Designing a Minibinder Against a Phenylobacterium Host Attachment Protein

The binder covers a surface of the Phenylobacterium host attachment protein formed by its last helix, the short tail after it and a nearby loop. This patch is rich in arginine and histidine, with small alanines among them.

Target sequence: MRILTEGTTMDVTGTTWILVADGDQARIFEERQRAGEVREVVARHMGRTGGDYPKAAAHGATVHDRAGHGQHGAGERAPHEEAEDRFLERVAESLAEPARGGVFQGLVIMAPPRALGVLRQALPKPAQALVEGSDPHECVRETAEDIRHRLRHLRAKA

Starting binder, 63 residues: NEERIRRIERQMRFLERLIRILRRILANNPNMSGEAREAAVDAIEEAEVALLSAGAEKRRLEQ

Structure prediction before any mutation:
């Protein structure tokens, strides 16, 4: 971690990315200096698409396409739930390249408990190594200022 | 540089103790007012930034 000294530029501190996600969308926020401004990296927004659904569910299966059952056995996920998990896995994988490239040096994950579990399990090693903390709350629709507030409070508890 | 380093080290120990105390206050007082909670979070953040800055200066002087 680079340390800010008096008179040095903001880039001497590590960049933190904040992944804010639920089963529907994922947003990336960036803090370039510890305790500094938090801004959204809009280009990195991701949303769940039809491609995340199982094929039968994505095509609106008919009676002859599904052998007359609409229930899932014990422990089997619903198609919508599977689509959410696939999306979250895709989000997690998208962090590999920027993590290896040194785009960020710390990662905080904010997501509802189930989504957080999927993300943490799916993170590639380069990104997993950079995780500094997590916040198990749904906040995907909040502003950058709200996310900064959450980040500050999360760090105060560490 | 020895005297300056020792002064920085004393400041760092003070900041570390302050952060520890403030974190304990937050943990032990879940019902504190919103205003008091924000003040404690602000103080922790300022102390952490100061601690990072002091650490960097100490490392510079030790080179």
């Amino acid at each position: 971690m680079r340390i800010l000294t008096e008179g040095t530029t903001m880039d001497v501190t590590g960049t933190t990315w904040i992944l804010v996600a639920d089963g529907d969308q994922a947003r990336i926020f960036e803090e370039r200096q510890r305790a500094g401004e938090v801004r959204e990296v809009v280009a990195r927004h991701m949303g769940r698409t039809g491609g995340d659904y199982p094929k039968a569910a994505a095509h609106g299966a008919t009676v002859h396409d599904r052998a007359g059952h609409g229930q899932h056995g014990a422990g089997e996920r619903a198609p919508h739930e599977e689509a959410e998990d696939r999306f979250l896995e895709r989000v997690a994988e998208s962090l590999a390249e920027p993590a290896r490239g040194g785009v960020f040096q710390g990662l905080v994950i904010m997501a509802p408990p189930r989504a957080l579990g999927v993300l943490r399990q799916a993170l590639p090693k380069p990104a997993q190594a950079l995780v500094e903390g997590s916040d198990p709350h749904e906040c995907v629709r909040e502003t950058a200022e709200d996310i900064r507030h959450r980040l500050r409070h999360l760090r105060a508890k560490a | 540089n020895e005297e300056r380093i020792r002064r920085i080290e004393r400041q760092m120990r003070f900041l570390e103790r302050l952060i520890r105390i403030l974190r304990r206050i937050l943990a032990n007082n879940p019902n504190m007012s919103g205003e008091a909670r924000e003040a404690a979070v602000d103080a922790i953040e300022e102390a952490e930034v100061a601690l990072l800055s002091a650490g960097a200066e100490k490392r510079r002087l030790e080179q």

The binder's second helix supplies most of the starting interface. Its E38, D42 and E45 gather around target R152, while its E48 pairs with target R34. Binder V41 and I44 lie against target A156, and R23 reaches from the binder's first helix to the backbone of target R155 and A156.

Every structure and outcome here is a computer prediction, and nothing has been measured. Each trial mutates the baseline, meaning the best design so far, and is judged against it.

1. What happens if E45F puts an aromatic ring in the middle of the second helix? Prediction: Affinity falls sharply. Binder E45 rests against target A35 and R152 and forms a salt bridge with that arginine, whereas the mutant cannot be placed reliably. Phenylalanine removes the charge and adds bulk, and either could be responsible. The starting design remains the baseline.

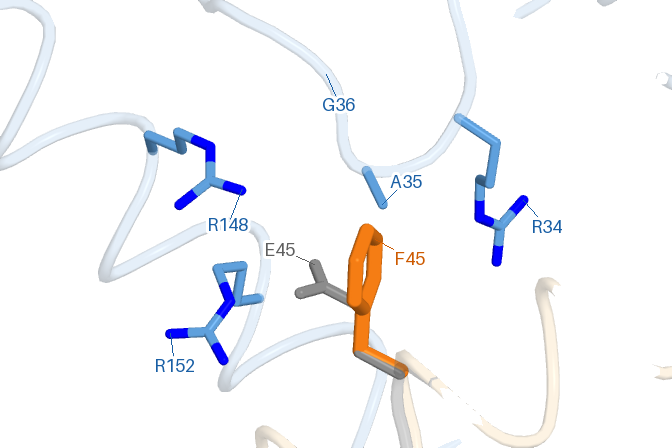
E45F is laid onto the earlier pose beside target R34, A35, G36, R148 and R152, with the old side chain gray, the new one orange and target residues blue. Throughout, dashed lines are the polar contacts of just the one model drawn; some don't hold up in repeat predictions, and the text doesn't count them.

2. How does E38D, a shorter acid early in the second helix, compare? Prediction: It lowers the computed affinity and is set aside. Binder E38 forms a salt bridge with target R152 and hydrogen bonds with target H149 and H153. Aspartate gives no dependable pose. Since the charge is preserved, reach probably matters here.

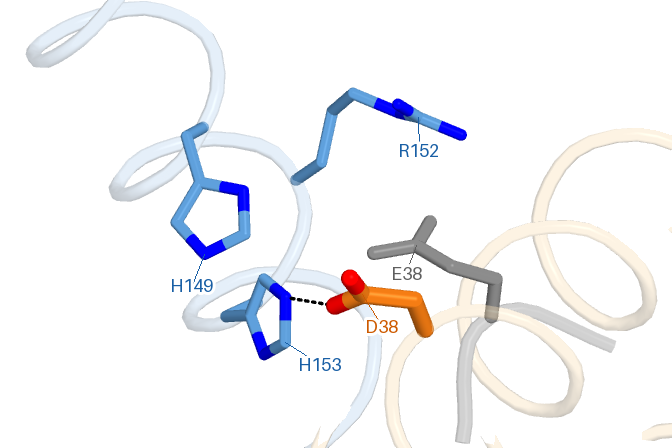
E38D is shown with target H149, R152 and H153.

3. What if E38T and E48D alter the second helix together? Prediction: Affinity falls, so neither is kept. Threonine cannot supply binder E38's charge toward target R152, and aspartate shortens the side chain that meets target R34. Both are plausible costs, but the pose is uncertain and their effects cannot be separated.

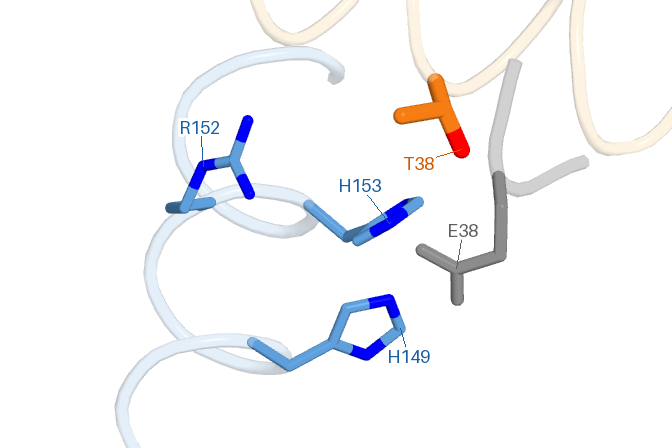
E38T appears beside target H149, R152 and H153.

4. Suppose E48Q exchanges that second-helix acid for an amide of similar size: what follows? Prediction: Affinity rises, and Q48 enters the baseline. The salt bridge to target R34 becomes a hydrogen bond, the pose shifts, and the glutamine also bonds to the backbone of target R155. An amide can donate as well as accept hydrogen bonds, which may let it link the target's loop and helix.

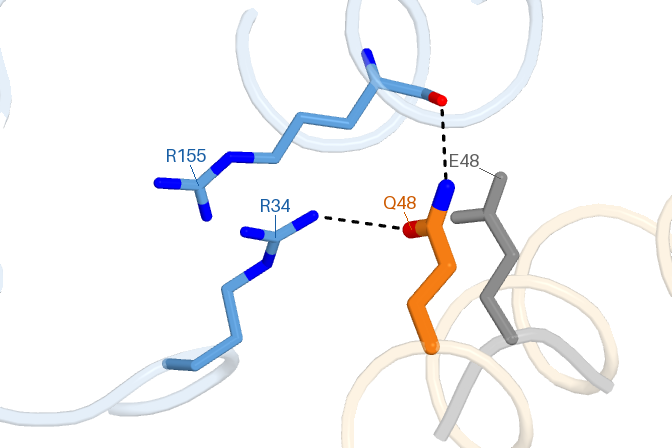
E48Q is drawn with target R34 and R155.

5. Does N31G, in the loop between the binder's helices, make a difference? Prediction: Affinity stays about level, and the baseline keeps N31. Neither asparagine nor glycine holds a lasting contact with the target, and any added loop flexibility seems to matter little.

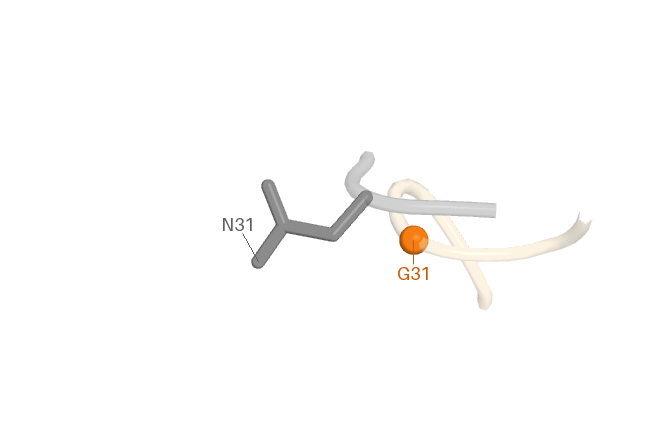
N31G is shown with no target residue close enough to draw.

6. What comes of larger side chains toward both ends of the second helix, E38W and A56L? Prediction: There is a steep fall in affinity, and both are discarded. In the baseline, binder E38 engages target H149, R152 and H153, while binder A56 sits against target V12. The mutant has no trustworthy placement. Losing the glutamate is a likely cause, given trial 2, though leucine could also crowd its neighbor.

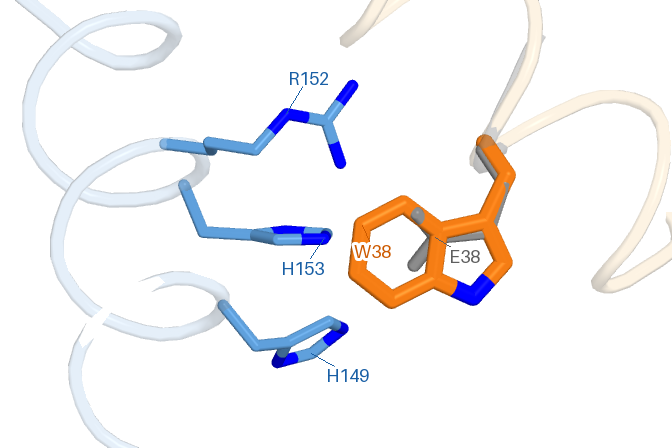
E38W is laid onto the earlier pose near target H149, R152 and H153.

7. And F14M, which trades a ring for a flexible chain in the first helix? Prediction: Affinity is essentially unchanged, so F14 stays. Neither hydrophobic side chain engages the target consistently, which fits a position contributing little to the interface.

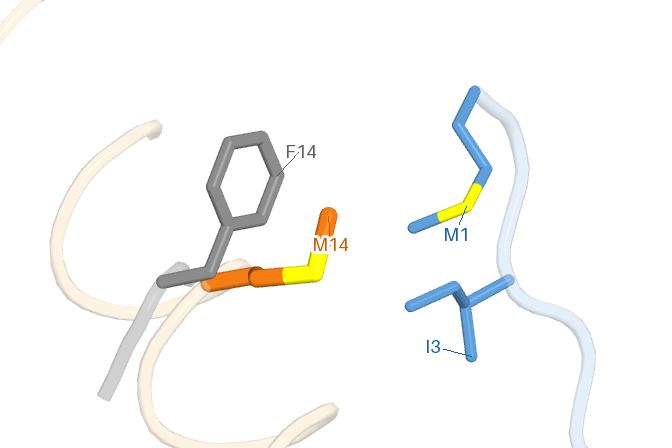
F14M appears with target M1 and I3.

8. Where does S53L, late in the second helix, take the design? Prediction: Affinity rises, and L53 is carried forward. The serine only grazes target L4, M10 and V12, and the leucine has no stable target contact. The pose shifts, and binder E38 loses its hydrogen bond to target H149. These contacts do not explain the gain. Leucine favors helices more than serine does, but that is only a possible reason.

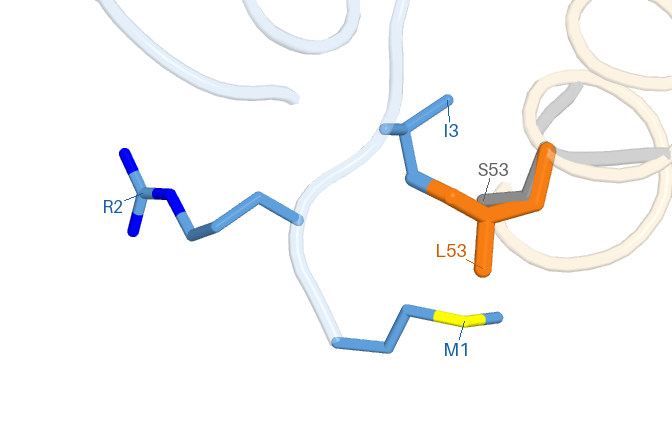
S53L is shown with the old binder laid onto the new pose, near target M1, R2 and I3.

9. What should we expect from R23H in the first helix? Prediction: Affinity falls a long way, and R23 is retained. This arginine hydrogen bonds to the backbone of target R155, A156 and K157, and lies along target A156, K157 and A158. With histidine, no convincing pose emerges. The shorter, mostly neutral ring probably cannot replace a long hydrogen bond donor at the end of the target's helix.

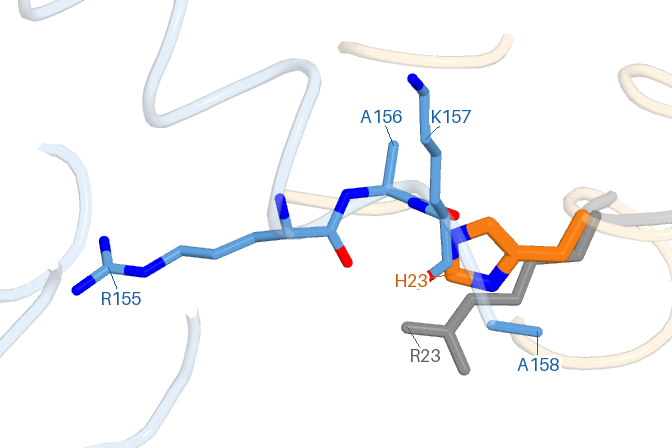
R23H is laid onto the earlier pose beside target R155, A156, K157 and A158.

10. How does the second helix respond when R37E reverses one charge and D42T removes another? Prediction: The pair raises modelled affinity, and both join the baseline. Where binder R37 only brushes target H153, E37 settles against it and forms a salt bridge with target K157. Binder T42 replaces a salt bridge to target R152 with a hydrogen bond. An acid plausibly suits this basic patch better than arginine, but the gain belongs to the mutations jointly.

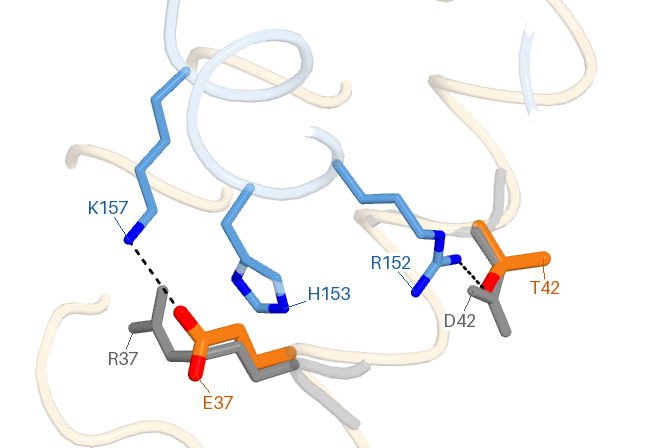
R37E and D42T are drawn with target R152, H153 and K157.

11. What if E37H now places histidine near the start of that helix? Prediction: Affinity falls, leaving E37 in place. Histidine loses the salt bridge to target K157 and makes only glancing contact with target H153. This suggests that the glutamate is useful, although it does not tell us what binder T42 contributes.

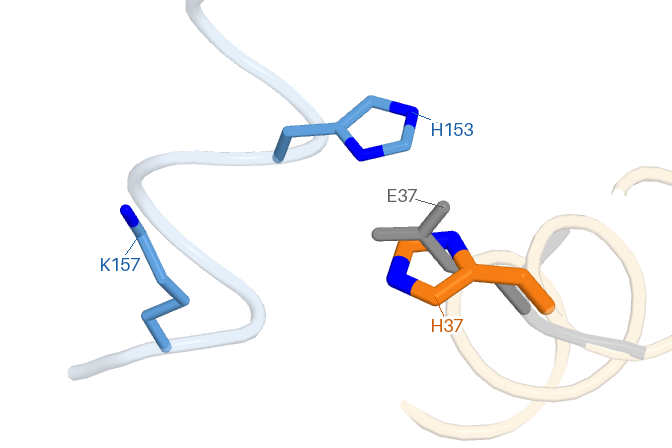
E37H is shown beside target H153 and K157.

12. How do E45W and Q48D fare, about one turn apart on the second helix? Prediction: A large fall in affinity rules the pair out. Binder E45's salt bridge to target R152 is impossible for tryptophan. Aspartate, meanwhile, lacks the length and the donor group of binder Q48, which bonds to target R34 and the R155 backbone. The mutant's placement is unresolved, and either mutation could contribute.

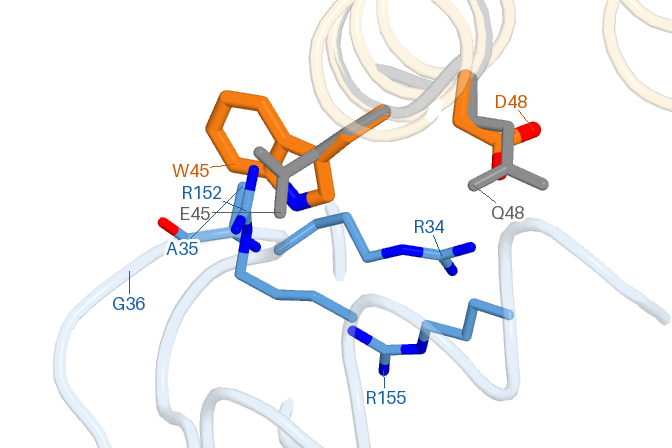
E45W and Q48D are laid onto the earlier pose with target R34, A35, G36, R152 and R155.

13. What does V49R, a long basic side chain on the second helix, do? Prediction: Affinity falls, and the baseline keeps valine. Both side chains lie against target R34, so the contact itself survives. The likely cost is bringing one positive charge close to another.

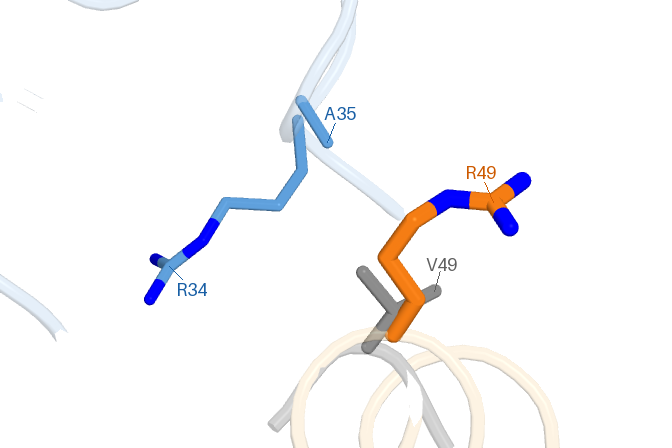
V49R appears with target R34 and A35.

14. What about E37D and E38V, neighbors early in the second helix? Prediction: Affinity falls steeply, and neither is adopted. Binder D37 hydrogen bonds to target H153 but lacks the salt bridge to target K157. Binder V38 merely skims target R152, giving up that salt bridge and the bond to target H153. As the pose shifts, binder L52 gains contact with target V12, binder A56 loses it, and binder V49 leaves target R34. The lost charge pairs probably matter, though the blame cannot be divided.

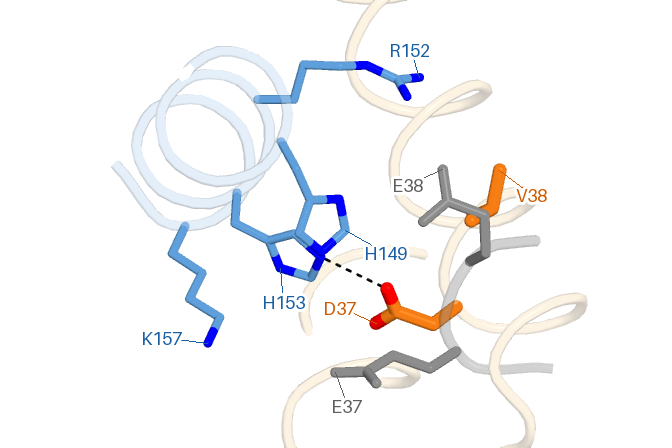
E37D and E38V are shown with target H149, R152, H153 and K157.

15. Does removing one methylene group in the middle of the second helix, with E45D, change anything? Prediction: Affinity falls sharply, so E45 stays. Aspartate still touches target A35 and forms the salt bridge with target R152, but no longer nestles against that arginine. Binder E38 even regains its bond to target H149. Charge alone therefore seems insufficient, and glutamate's length may provide the closer fit.

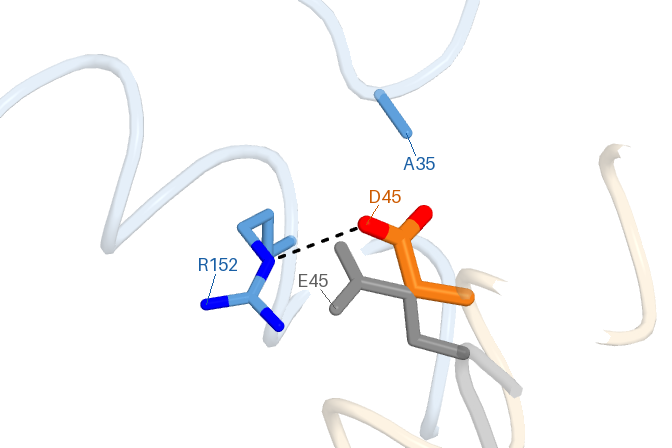
E45D is drawn beside target A35 and R152.

16. How does a polar ring early in the second helix, E38H, perform? Prediction: Affinity falls, and the baseline stands. Histidine makes only faint contact with target R152, losing glutamate's salt bridge there and its hydrogen bond to target H153. As with the other replacements here, the inference is that both negative charge and reach count.

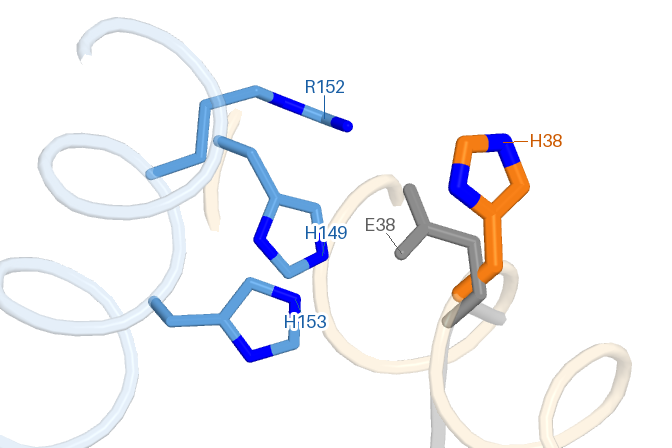
E38H appears with target H149, R152 and H153.

The best design overall comes from trial 10 and carries R37E, D42T, E48Q and S53L. Its predicted affinity is far higher than that of the start, and its interface is modelled with confidence.

Final binder: NEERIRRIERQMRFLERLIRILRRILANNPNMSGEAEEAAVTAIEEAQVALLLAGAEKRRLEQ

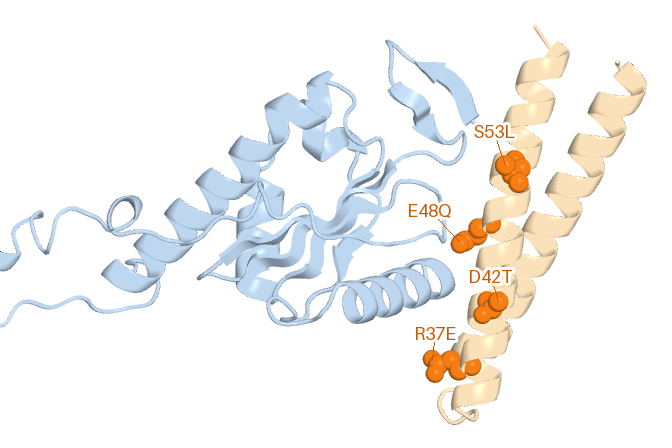
The whole final complex shows the target in pale blue and the binder in pale orange, with side chains that differ from the start as orange spheres.

So what does this target want from a binder? The predictions favor glutamates at binder positions 37, 38 and 45, facing target K157, H153 and R152. They also favor side chains that can hydrogen bond to the target's backbone: arginine at 23, and glutamine at 48, which reaches target R34 too. Nonpolar binder residues complete the modelled interface, with V41 and I44 on the target's helix and V49, L52 and A56 on its loops. Leucine at 53 is favored for unclear reasons, while threonine at 42 is supported only alongside E37. The predictions argue against shortening the acids at 38 and 45, putting rings at 23, 37, 38 or 45, and placing a positive charge at 49 beside target R34.